The target is an IclR family transcriptional regulator from Actinomycetes, shown here as a sequence that may be only one domain; proteins of this family bind DNA and control bacterial genes.

Target sequence: MSDELQETASVGIRRGASVFYLAKIEARALFQIPSGIGQSLPANCTGIGKALLSALTDVEIGELYPDPDDLPVMTARSIRTLPDLRADLATTRERGYAIEDGESTPGLHCAASVVRDVQGAVVAAISTSVPDVRWISRSDAEWAAPVLAAAAELSAQLGYRAP

The binder is a 93-residue minibinder built from three helices.

Starting binder sequence: DDDDDDDDDDGISAVSAIVFLARHFINIFKKAKKFYKKTGDFEKALEMFRKDLRKFIKKNKNDDDDDDDDDDDDEYIEVAREIFMRLLRSQLR

Every structure and every binding outcome below is a computer prediction; nothing was measured in the laboratory.

The site on the target combines strands, loops and a helix. Binder helix 1 does most of the work at the start. Its Ala14, Ala17, Ile18 and Leu21 lie against target strand residues such as Thr8, Ala9, Val11, Ala23 and Ile25, while its Val19, Ala22, Arg23, Ile26 and Lys30 face the target helix from Ala150 to Leu158. Arg23 pairs with target Glu153. From binder helix 3, Ile83 touches target Leu22. Much of this surface is nonpolar, with a few charges around it.

Each candidate changes the parent, meaning the best design so far. A candidate predicted to bind better becomes the next parent, with all its mutations; otherwise the parent stays.

## Candidate 1

Does Ala14Pro + Ser16Glu make the binder bind the target better?

Result: Yes, predicted binding goes up, and both mutations are carried forward. Ala14, in helix 1, touches target Glu7, Thr8 and Ala27; Pro14 keeps these and adds Ala9 and Ile25. Neither Ser16 nor Glu16 holds a steady target contact. The extra nonpolar contact at 14 may help, but the pose also shifts, and the two mutations are not separated.

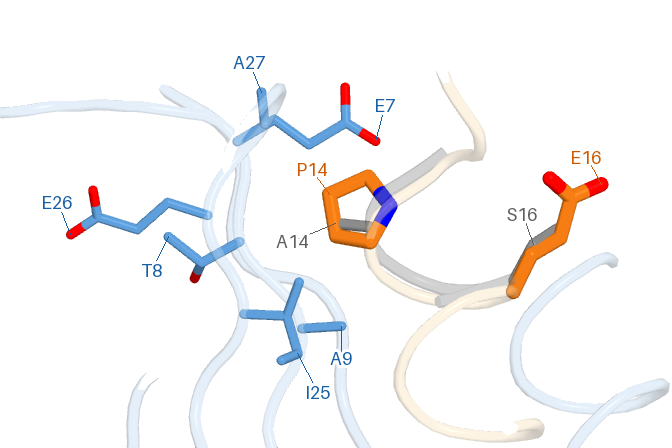
Ala14Pro + Ser16Glu near target Glu7, Thr8, Ala9, Ile25 and Ala27, with old side chains gray, new ones orange and target residues blue. Throughout, dashed lines are the polar contacts of just the one model drawn; the text follows the consensus of the predictions, so the two can differ.

## Candidate 2

Does Pro14Trp + Val19His + Tyr76Leu compromise recognition of the target?

Result: Yes, recognition is predicted to be badly compromised, so the parent stays. Trp14 keeps target Glu7 but swaps Thr8, Ala9, Ile25 and Ala27 for Thr128, Trp143 and Pro146. His19 still touches Ala150, as Val19 does, and position 76 in helix 3 has only slight contact either way. The pose shifts, and the unchanged Ile18 loses Ser10, Val11 and Ala23. Tryptophan's bulk may be what displaces the helix.

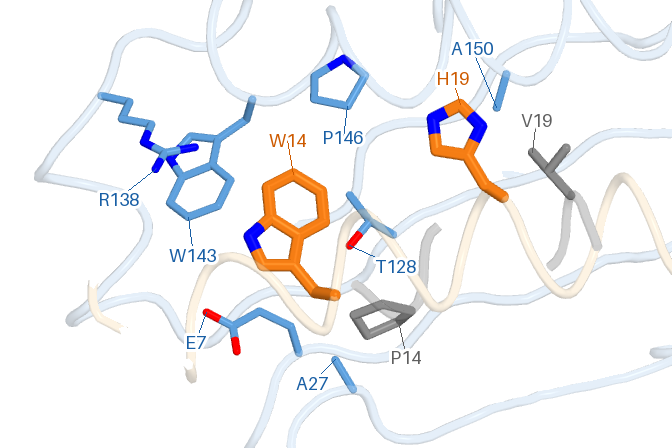
Pro14Trp and Val19His near target Glu7, Ala27, Thr128, Trp143, Pro146 and Ala150.

## Candidate 3

If Leu21Asn + Ile57Lys + Glu75Ser were the only difference from the parent, would binding remain the same?

Result: No, it is predicted to decrease, and the parent stays. In helix 1, Leu21 rests on target Ile25, whereas Asn21 moves to Phe31. Position 57 in helix 2 makes only marginal contact with Ile33 before and after. In helix 3, Glu75 pairs with target Arg15 and touches Phe20; Ser75 loses both. The missing opposite charge and the polar Asn21 are both plausible causes.

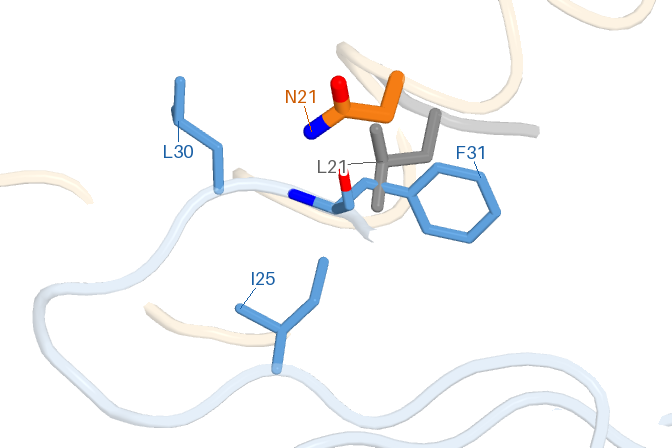
Leu21Asn near target Ile25, Leu30 and Phe31.

## Candidate 4

Does Ile18Val + Asp72Glu + Glu75Tyr make the binder bind the target better?

Result: No, it is predicted to bind worse, and the parent stays. Ile18, in the middle of the helix 1 contact, touches target Ala9, Ser10, Val11, Ala23, Ile25 and Ile126. The smaller Val18 loses Val11 and Ala23. Tyr75 gives up the Arg15 salt bridge and the Phe20 contact, gaining only a slight touch on Gly38. Position 72 makes no steady contact. Lost size at 18 and lost charge at 75 could each contribute.

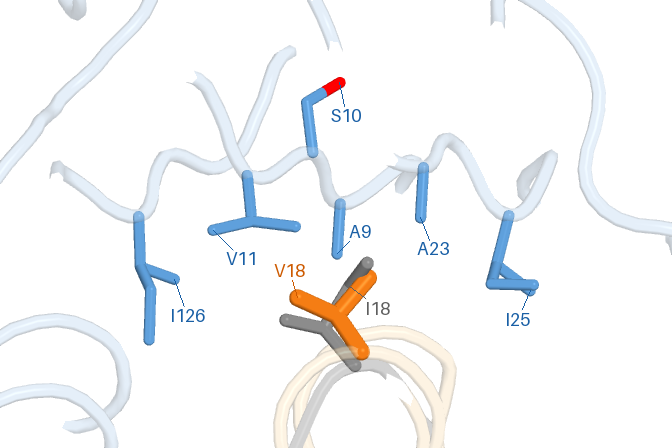
Ile18Val near target Ala9, Ser10, Val11, Ala23, Ile25 and Ile126.

## Candidate 5

Does Pro14Val + Val15Tyr + Glu75Asp + Glu82Gln compromise recognition of the target?

Result: Yes, recognition is predicted to be badly compromised, and the parent stays. In the parent, Pro14 covers target residues from Glu7 to Ala27, Val15 lies loosely near Ala9, Thr128, Pro146, Val147 and Ala150, and Glu75 and Glu82 both pair with Arg15. The model finds no reliable placement for the candidate, so there are no new contacts to compare. Gln82 does remove a negative charge facing Arg15, but the cause cannot be assigned.

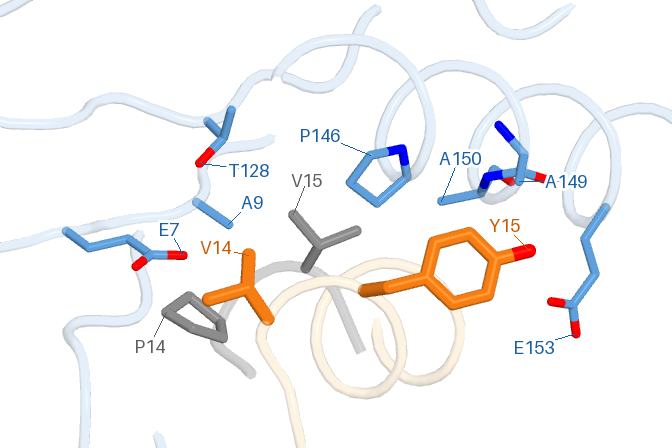
Pro14Val and Val15Tyr, with the variant laid onto the earlier design's pose, near target Glu7, Ala9, Thr128, Pro146 and Ala150.

## Candidate 6

If Arg23Trp + Arg86Ile were the only difference from the parent, would binding remain the same?

Result: Yes, it is predicted to remain about the same, and the parent stays. In helix 1, Arg23 pairs with target Glu153 and touches Gln157; Trp23 loses the charge pair but covers Leu154 and Gln157. In helix 3, Arg86 hydrogen-bonds to the backbone of Arg14, while Ile86 touches Phe20 instead. New nonpolar contact may offset the lost polar ones, though the pose also shifts.

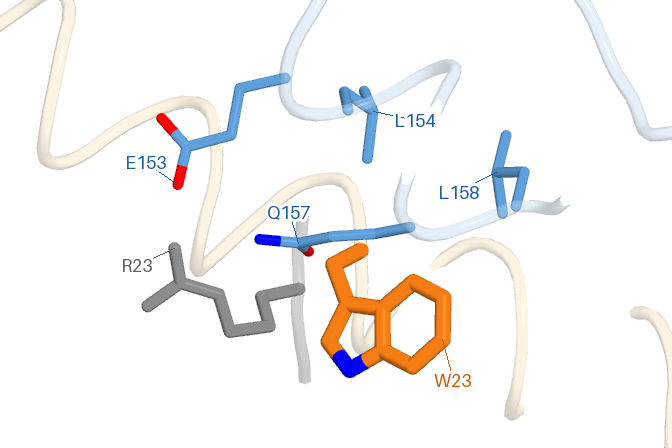
Arg23Trp near target Glu153, Leu154, Gln157 and Leu158.

## Candidate 7

Does Val19Ser + Glu75Met + Ser90Leu make the binder bind the target better?

Result: No, it is predicted to bind far worse, and the parent stays. Ser19 has a looser hold on target Ala150 than Val19. Met75 keeps Phe20 and gains Gly38, but cannot pair with Arg15. Near the end of helix 3, Ser90 hydrogen-bonds to Asp117, and its backbone does so to Gln119; Leu90 has no steady contact. Lost polar and charged partners are a likely factor, with no single mutation isolated.

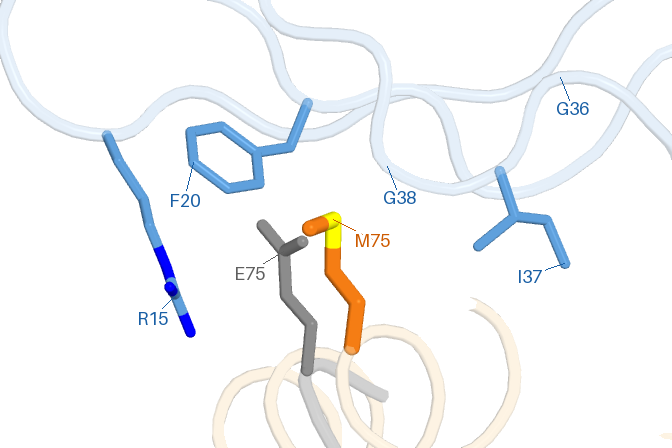
Glu75Met near target Arg15, Phe20, Ile37 and Gly38.

## Candidate 8

Does Ala17Gln + Leu21Phe + Lys61Ile compromise recognition of the target?

Result: No, recognition is predicted to improve, and all three mutations are carried forward. Gln17 touches target Ile25, just as Ala17 does. Leu21 also rests on Ile25, while the larger Phe21 reaches Val11, Ala23 and Phe31. In the loop after helix 2, Lys61 touches Ile33, and Ile61 adds Phe31. Larger nonpolar side chains on a nonpolar surface are a reasonable explanation, but the credit is shared.

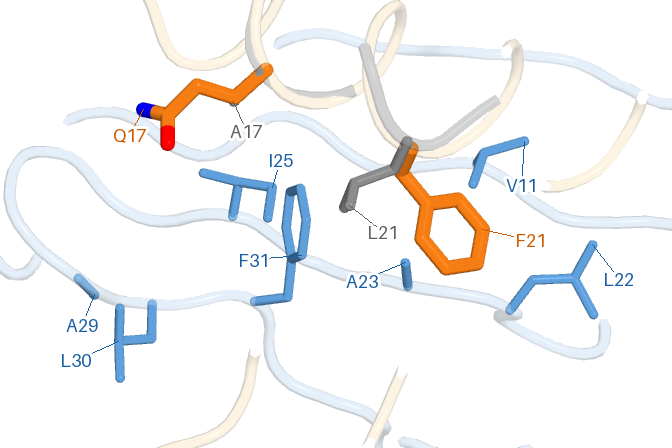
Leu21Phe and Ala17Gln near target Val11, Leu22, Ala23, Ile25 and Phe31.

## Candidate 9

If Asp6Tyr + Gln17Ile + Glu82Asp were the only difference from the parent, would binding remain the same?

Result: No, it is predicted to decrease sharply, and the parent stays. Ile17 still touches target Ile25, so the listed contact at 17 explains nothing. In the N-terminal loop, the backbone of Asp6 hydrogen-bonds to Arg28, and Tyr6 loses this. Glu82 pairs with Arg15, but Asp82 does not hold it. Aspartate has the same charge on a shorter side chain, which may be why.

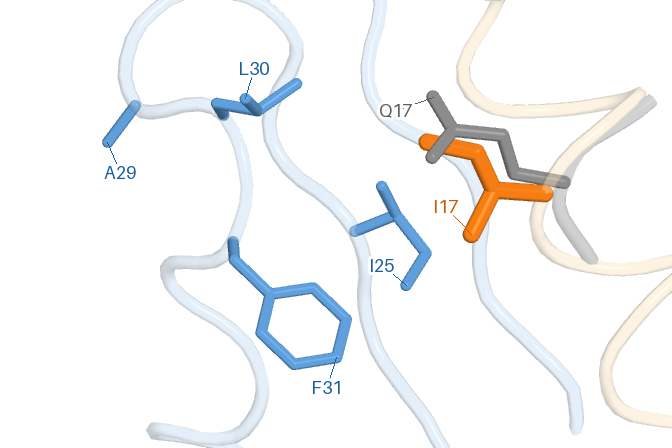
Gln17Ile near target Ile25, Ala29, Leu30 and Phe31.

## Candidate 10

Does Phe21Tyr + Arg23Glu + Asp73Glu make the binder bind the target better?

Result: No, it is predicted to bind worse, and the parent stays. Tyr21 trades target Val11, Ala23 and Phe31 for Ile25 and Pro34. Glu23 still touches Gln157 and hydrogen-bonds to it, but now sits near Glu153, where Arg23 forms a salt bridge. Position 73 makes no steady contact. Repulsion between the two negative charges is a likely contributor, alongside the contacts lost at 21.

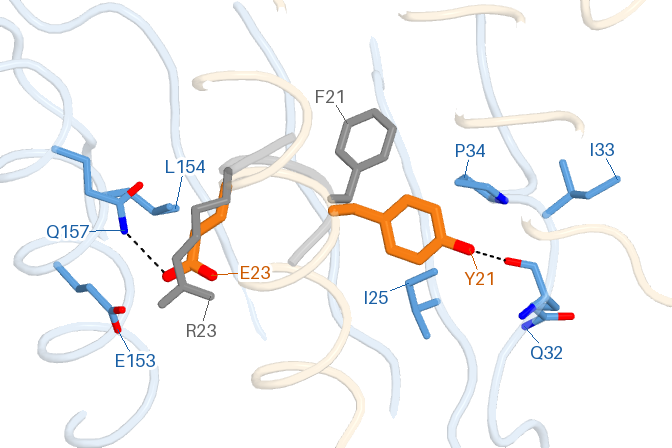
Phe21Tyr and Arg23Glu near target Ile25, Pro34, Glu153 and Gln157.

## Candidate 11

Does Asp9Met + Val15Phe + Lys30His + Asn62Ser compromise recognition of the target?

Result: No, recognition is predicted to improve, and all four mutations are carried forward. Val15 lies loosely against the target, whereas Phe15 settles firmly on Leu5, Ala9, Ile126, Pro146, Val147 and Ala150. His30 keeps the hydrogen bond that Lys30 makes to the backbone of Gln157. Met9 and Ser62 hold no steady contact. The larger aromatic side chain at 15 is the clearest gain in contact, though its share is not isolated.

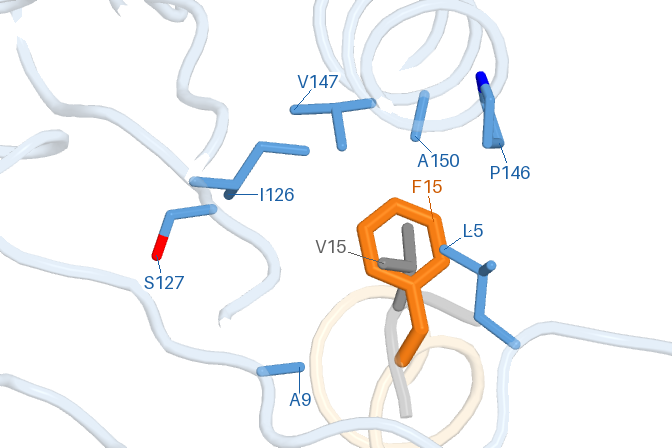
Val15Phe near target Leu5, Ala9, Ile126, Pro146, Val147 and Ala150.

## Candidate 12

If Asp68Leu + Asp72Glu + Ser90Ala were the only difference from the parent, would binding remain the same?

Result: No, it is predicted to decrease sharply, and the parent stays. Positions 68 and 72 touch nothing steadily before or after. Ser90 loses its hydrogen bond to target Asp117 and its backbone bond to Gln119, and Ala90 lies against Arg15 instead. The pose shifts, and the unchanged Arg23 and His30 lose their polar links to Glu153 and Gln157. Which mutation causes the shift is unclear.

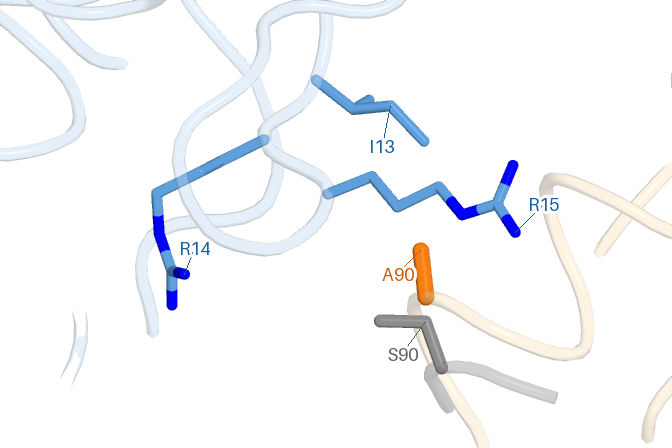
Ser90Ala near target Ile13, Arg14 and Arg15, with the old binder laid onto the new pose.

## Candidate 13

Does Arg23Ala + Ile83Gln make the binder bind the target better?

Result: No, it is predicted to bind far worse, and the parent stays. Ala23 loses the salt bridge to target Glu153 and only grazes Leu154, Gln157 and Leu158. In helix 3, Ile83 touches Ile13 and Leu22, while Gln83 touches Phe20. Alanine offers neither the charge of arginine nor the bulk of tryptophan, which may matter at 23; polar Gln83 may also cost binding.

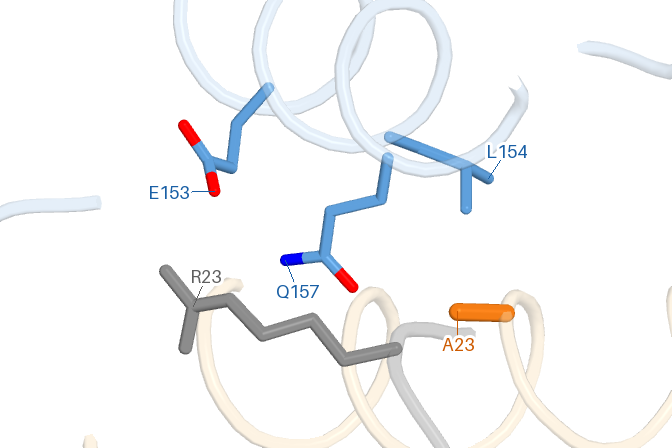
Arg23Ala near target Glu153, Leu154 and Gln157.

## Candidate 14

Does Pro14Ile + Phe29His + Ile83Leu compromise recognition of the target?

Result: Yes, recognition is predicted to be badly compromised, and the parent stays. Pro14 touches target Gln6, Glu7 and Ile25; Ile14 touches Glu7, Thr8, Ala9, Ile25 and Ala27, which looks no poorer. Leu83 keeps the Ile13 and Leu22 contacts of Ile83. Phe29 has only a marginal touch on Leu158, which His29 loses. The pose shifts and Arg23 loses Glu153, but contacts at the mutated positions do not explain so large a drop.

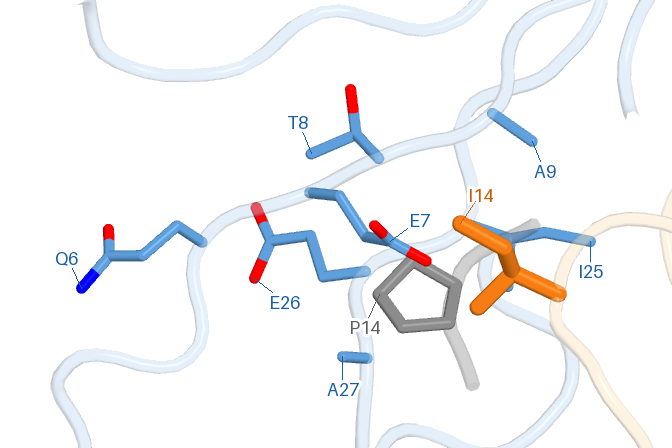
Pro14Ile near target Gln6, Glu7, Thr8, Ala9, Ile25 and Ala27.

## Candidate 15

If Asp10Glu + Glu16Lys + Ala22Ser + Ile61Leu were the only difference from the parent, would binding remain the same?

Result: No, it is predicted to decrease, and the parent stays. Glu16 sits beside target Glu4, an unfavorable pairing of like charges, yet Lys16 gains only a slight touch on Met1. Ser22 keeps Leu154, Leu61 swaps Ile37 for Phe31, and position 10 touches nothing steadily. Elsewhere, His30 loses its bond to the Gln157 backbone. The contacts do not show which mutation is responsible.

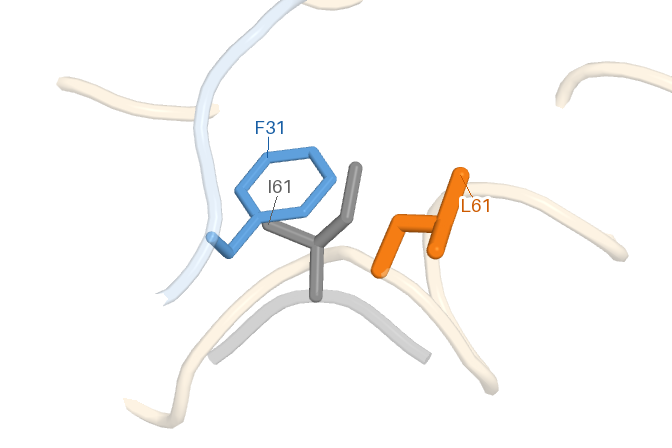
Ile61Leu near target Phe31, with the old binder laid onto the new pose.

## Candidate 16

Does Val79Ala + Ile83Leu + Ser90Ala make the binder bind the target better?

Result: Yes, predicted binding goes up, and all three mutations are carried forward. All lie in helix 3. Val79 touches target Arg15 and Phe20, and Ala79 keeps only Phe20. Leu83 moves from Ile13 and Leu22 to Val123. Ala90 loses the side-chain hydrogen bond to Asp117 but still touches it, and its backbone bond to Gln119 survives. These contacts alone do not clearly explain the gain.

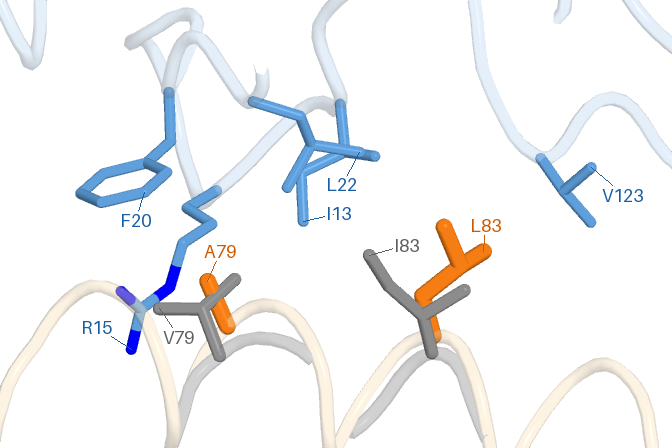
Val79Ala and Ile83Leu near target Ile13, Arg15, Phe20, Leu22 and Val123.

## Candidate 17

Does Asp2Asn + Phe15Lys + Asn60Ser + Arg93Lys compromise recognition of the target?

Result: Yes, recognition is predicted to be badly compromised, and the parent stays. Phe15 spans target Ala9, Ile126, Ser127, Thr128, Pro146, Val147 and Ala150; Lys15 keeps only Pro146. Lys93 has a weaker hold on Gln119 than Arg93, and positions 2 and 60 make no steady contact. The pose shifts, and Pro14 loses Thr8, Ile25 and Ala27. A charged side chain replacing an aromatic one in a mostly nonpolar pocket is the likeliest reason.

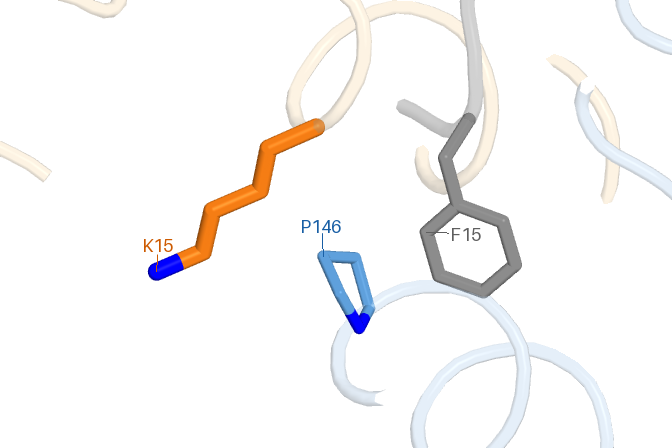
Phe15Lys near target Pro146, with the old binder laid onto the new pose.

## What this target wants from a binder

The overall best is the design from candidate 16, predicted to bind far better than the start.

Final binder sequence: DDDDDDDDMDGISPFEQIVFFARHFINIFHKAKKFYKKTGDFEKALEMFRKDLRKFIKKNISDDDDDDDDDDDDEYIEAARELFMRLLRAQLR

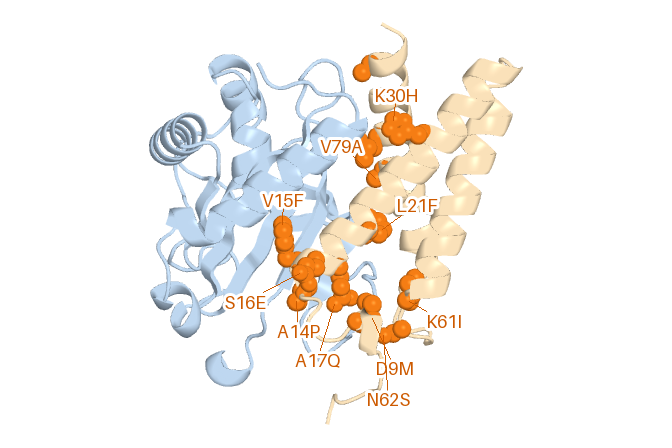
The whole final complex, with the target pale blue, the binder pale orange and the side chains that differ from the start shown as orange spheres.

The predictions favor a nonpolar face on helix 1. Position 15 appears to want a large aromatic: Phe came with a gain, while the sets containing Tyr or Lys fell far behind. Position 21 also favors Phe over Asn or Tyr, and position 18 favors Ile over the smaller Val. At 14, Pro is the safest choice seen, since Trp, Val and Ile all came in much weaker sets, although contacts do not explain the failure with Ile.

Around that face, charge matters. Position 23 favors Arg, opposite target Glu153; Trp may substitute, but Glu and Ala look poor. Position 75 favors Glu, as Ser, Tyr, Asp and Met all came with losses. Position 82 also favors Glu, which pairs with target Arg15 in the final model, over Gln or Asp. At 30, a side chain that can hydrogen-bond to the backbone of Gln157 suits the site, and both Lys and His do so.

Helix 3 is less settled. Leu83 and Ala90 each appear in both a gain and a large loss, so their effect seems to depend on the accompanying mutations; Gln83 and Leu90 appear only in losses. Overall, the predictions advise against putting polar or charged groups into the nonpolar face, removing the charges that meet Arg15 and Glu153, and assuming that a side chain with similar contacts will bind equally well.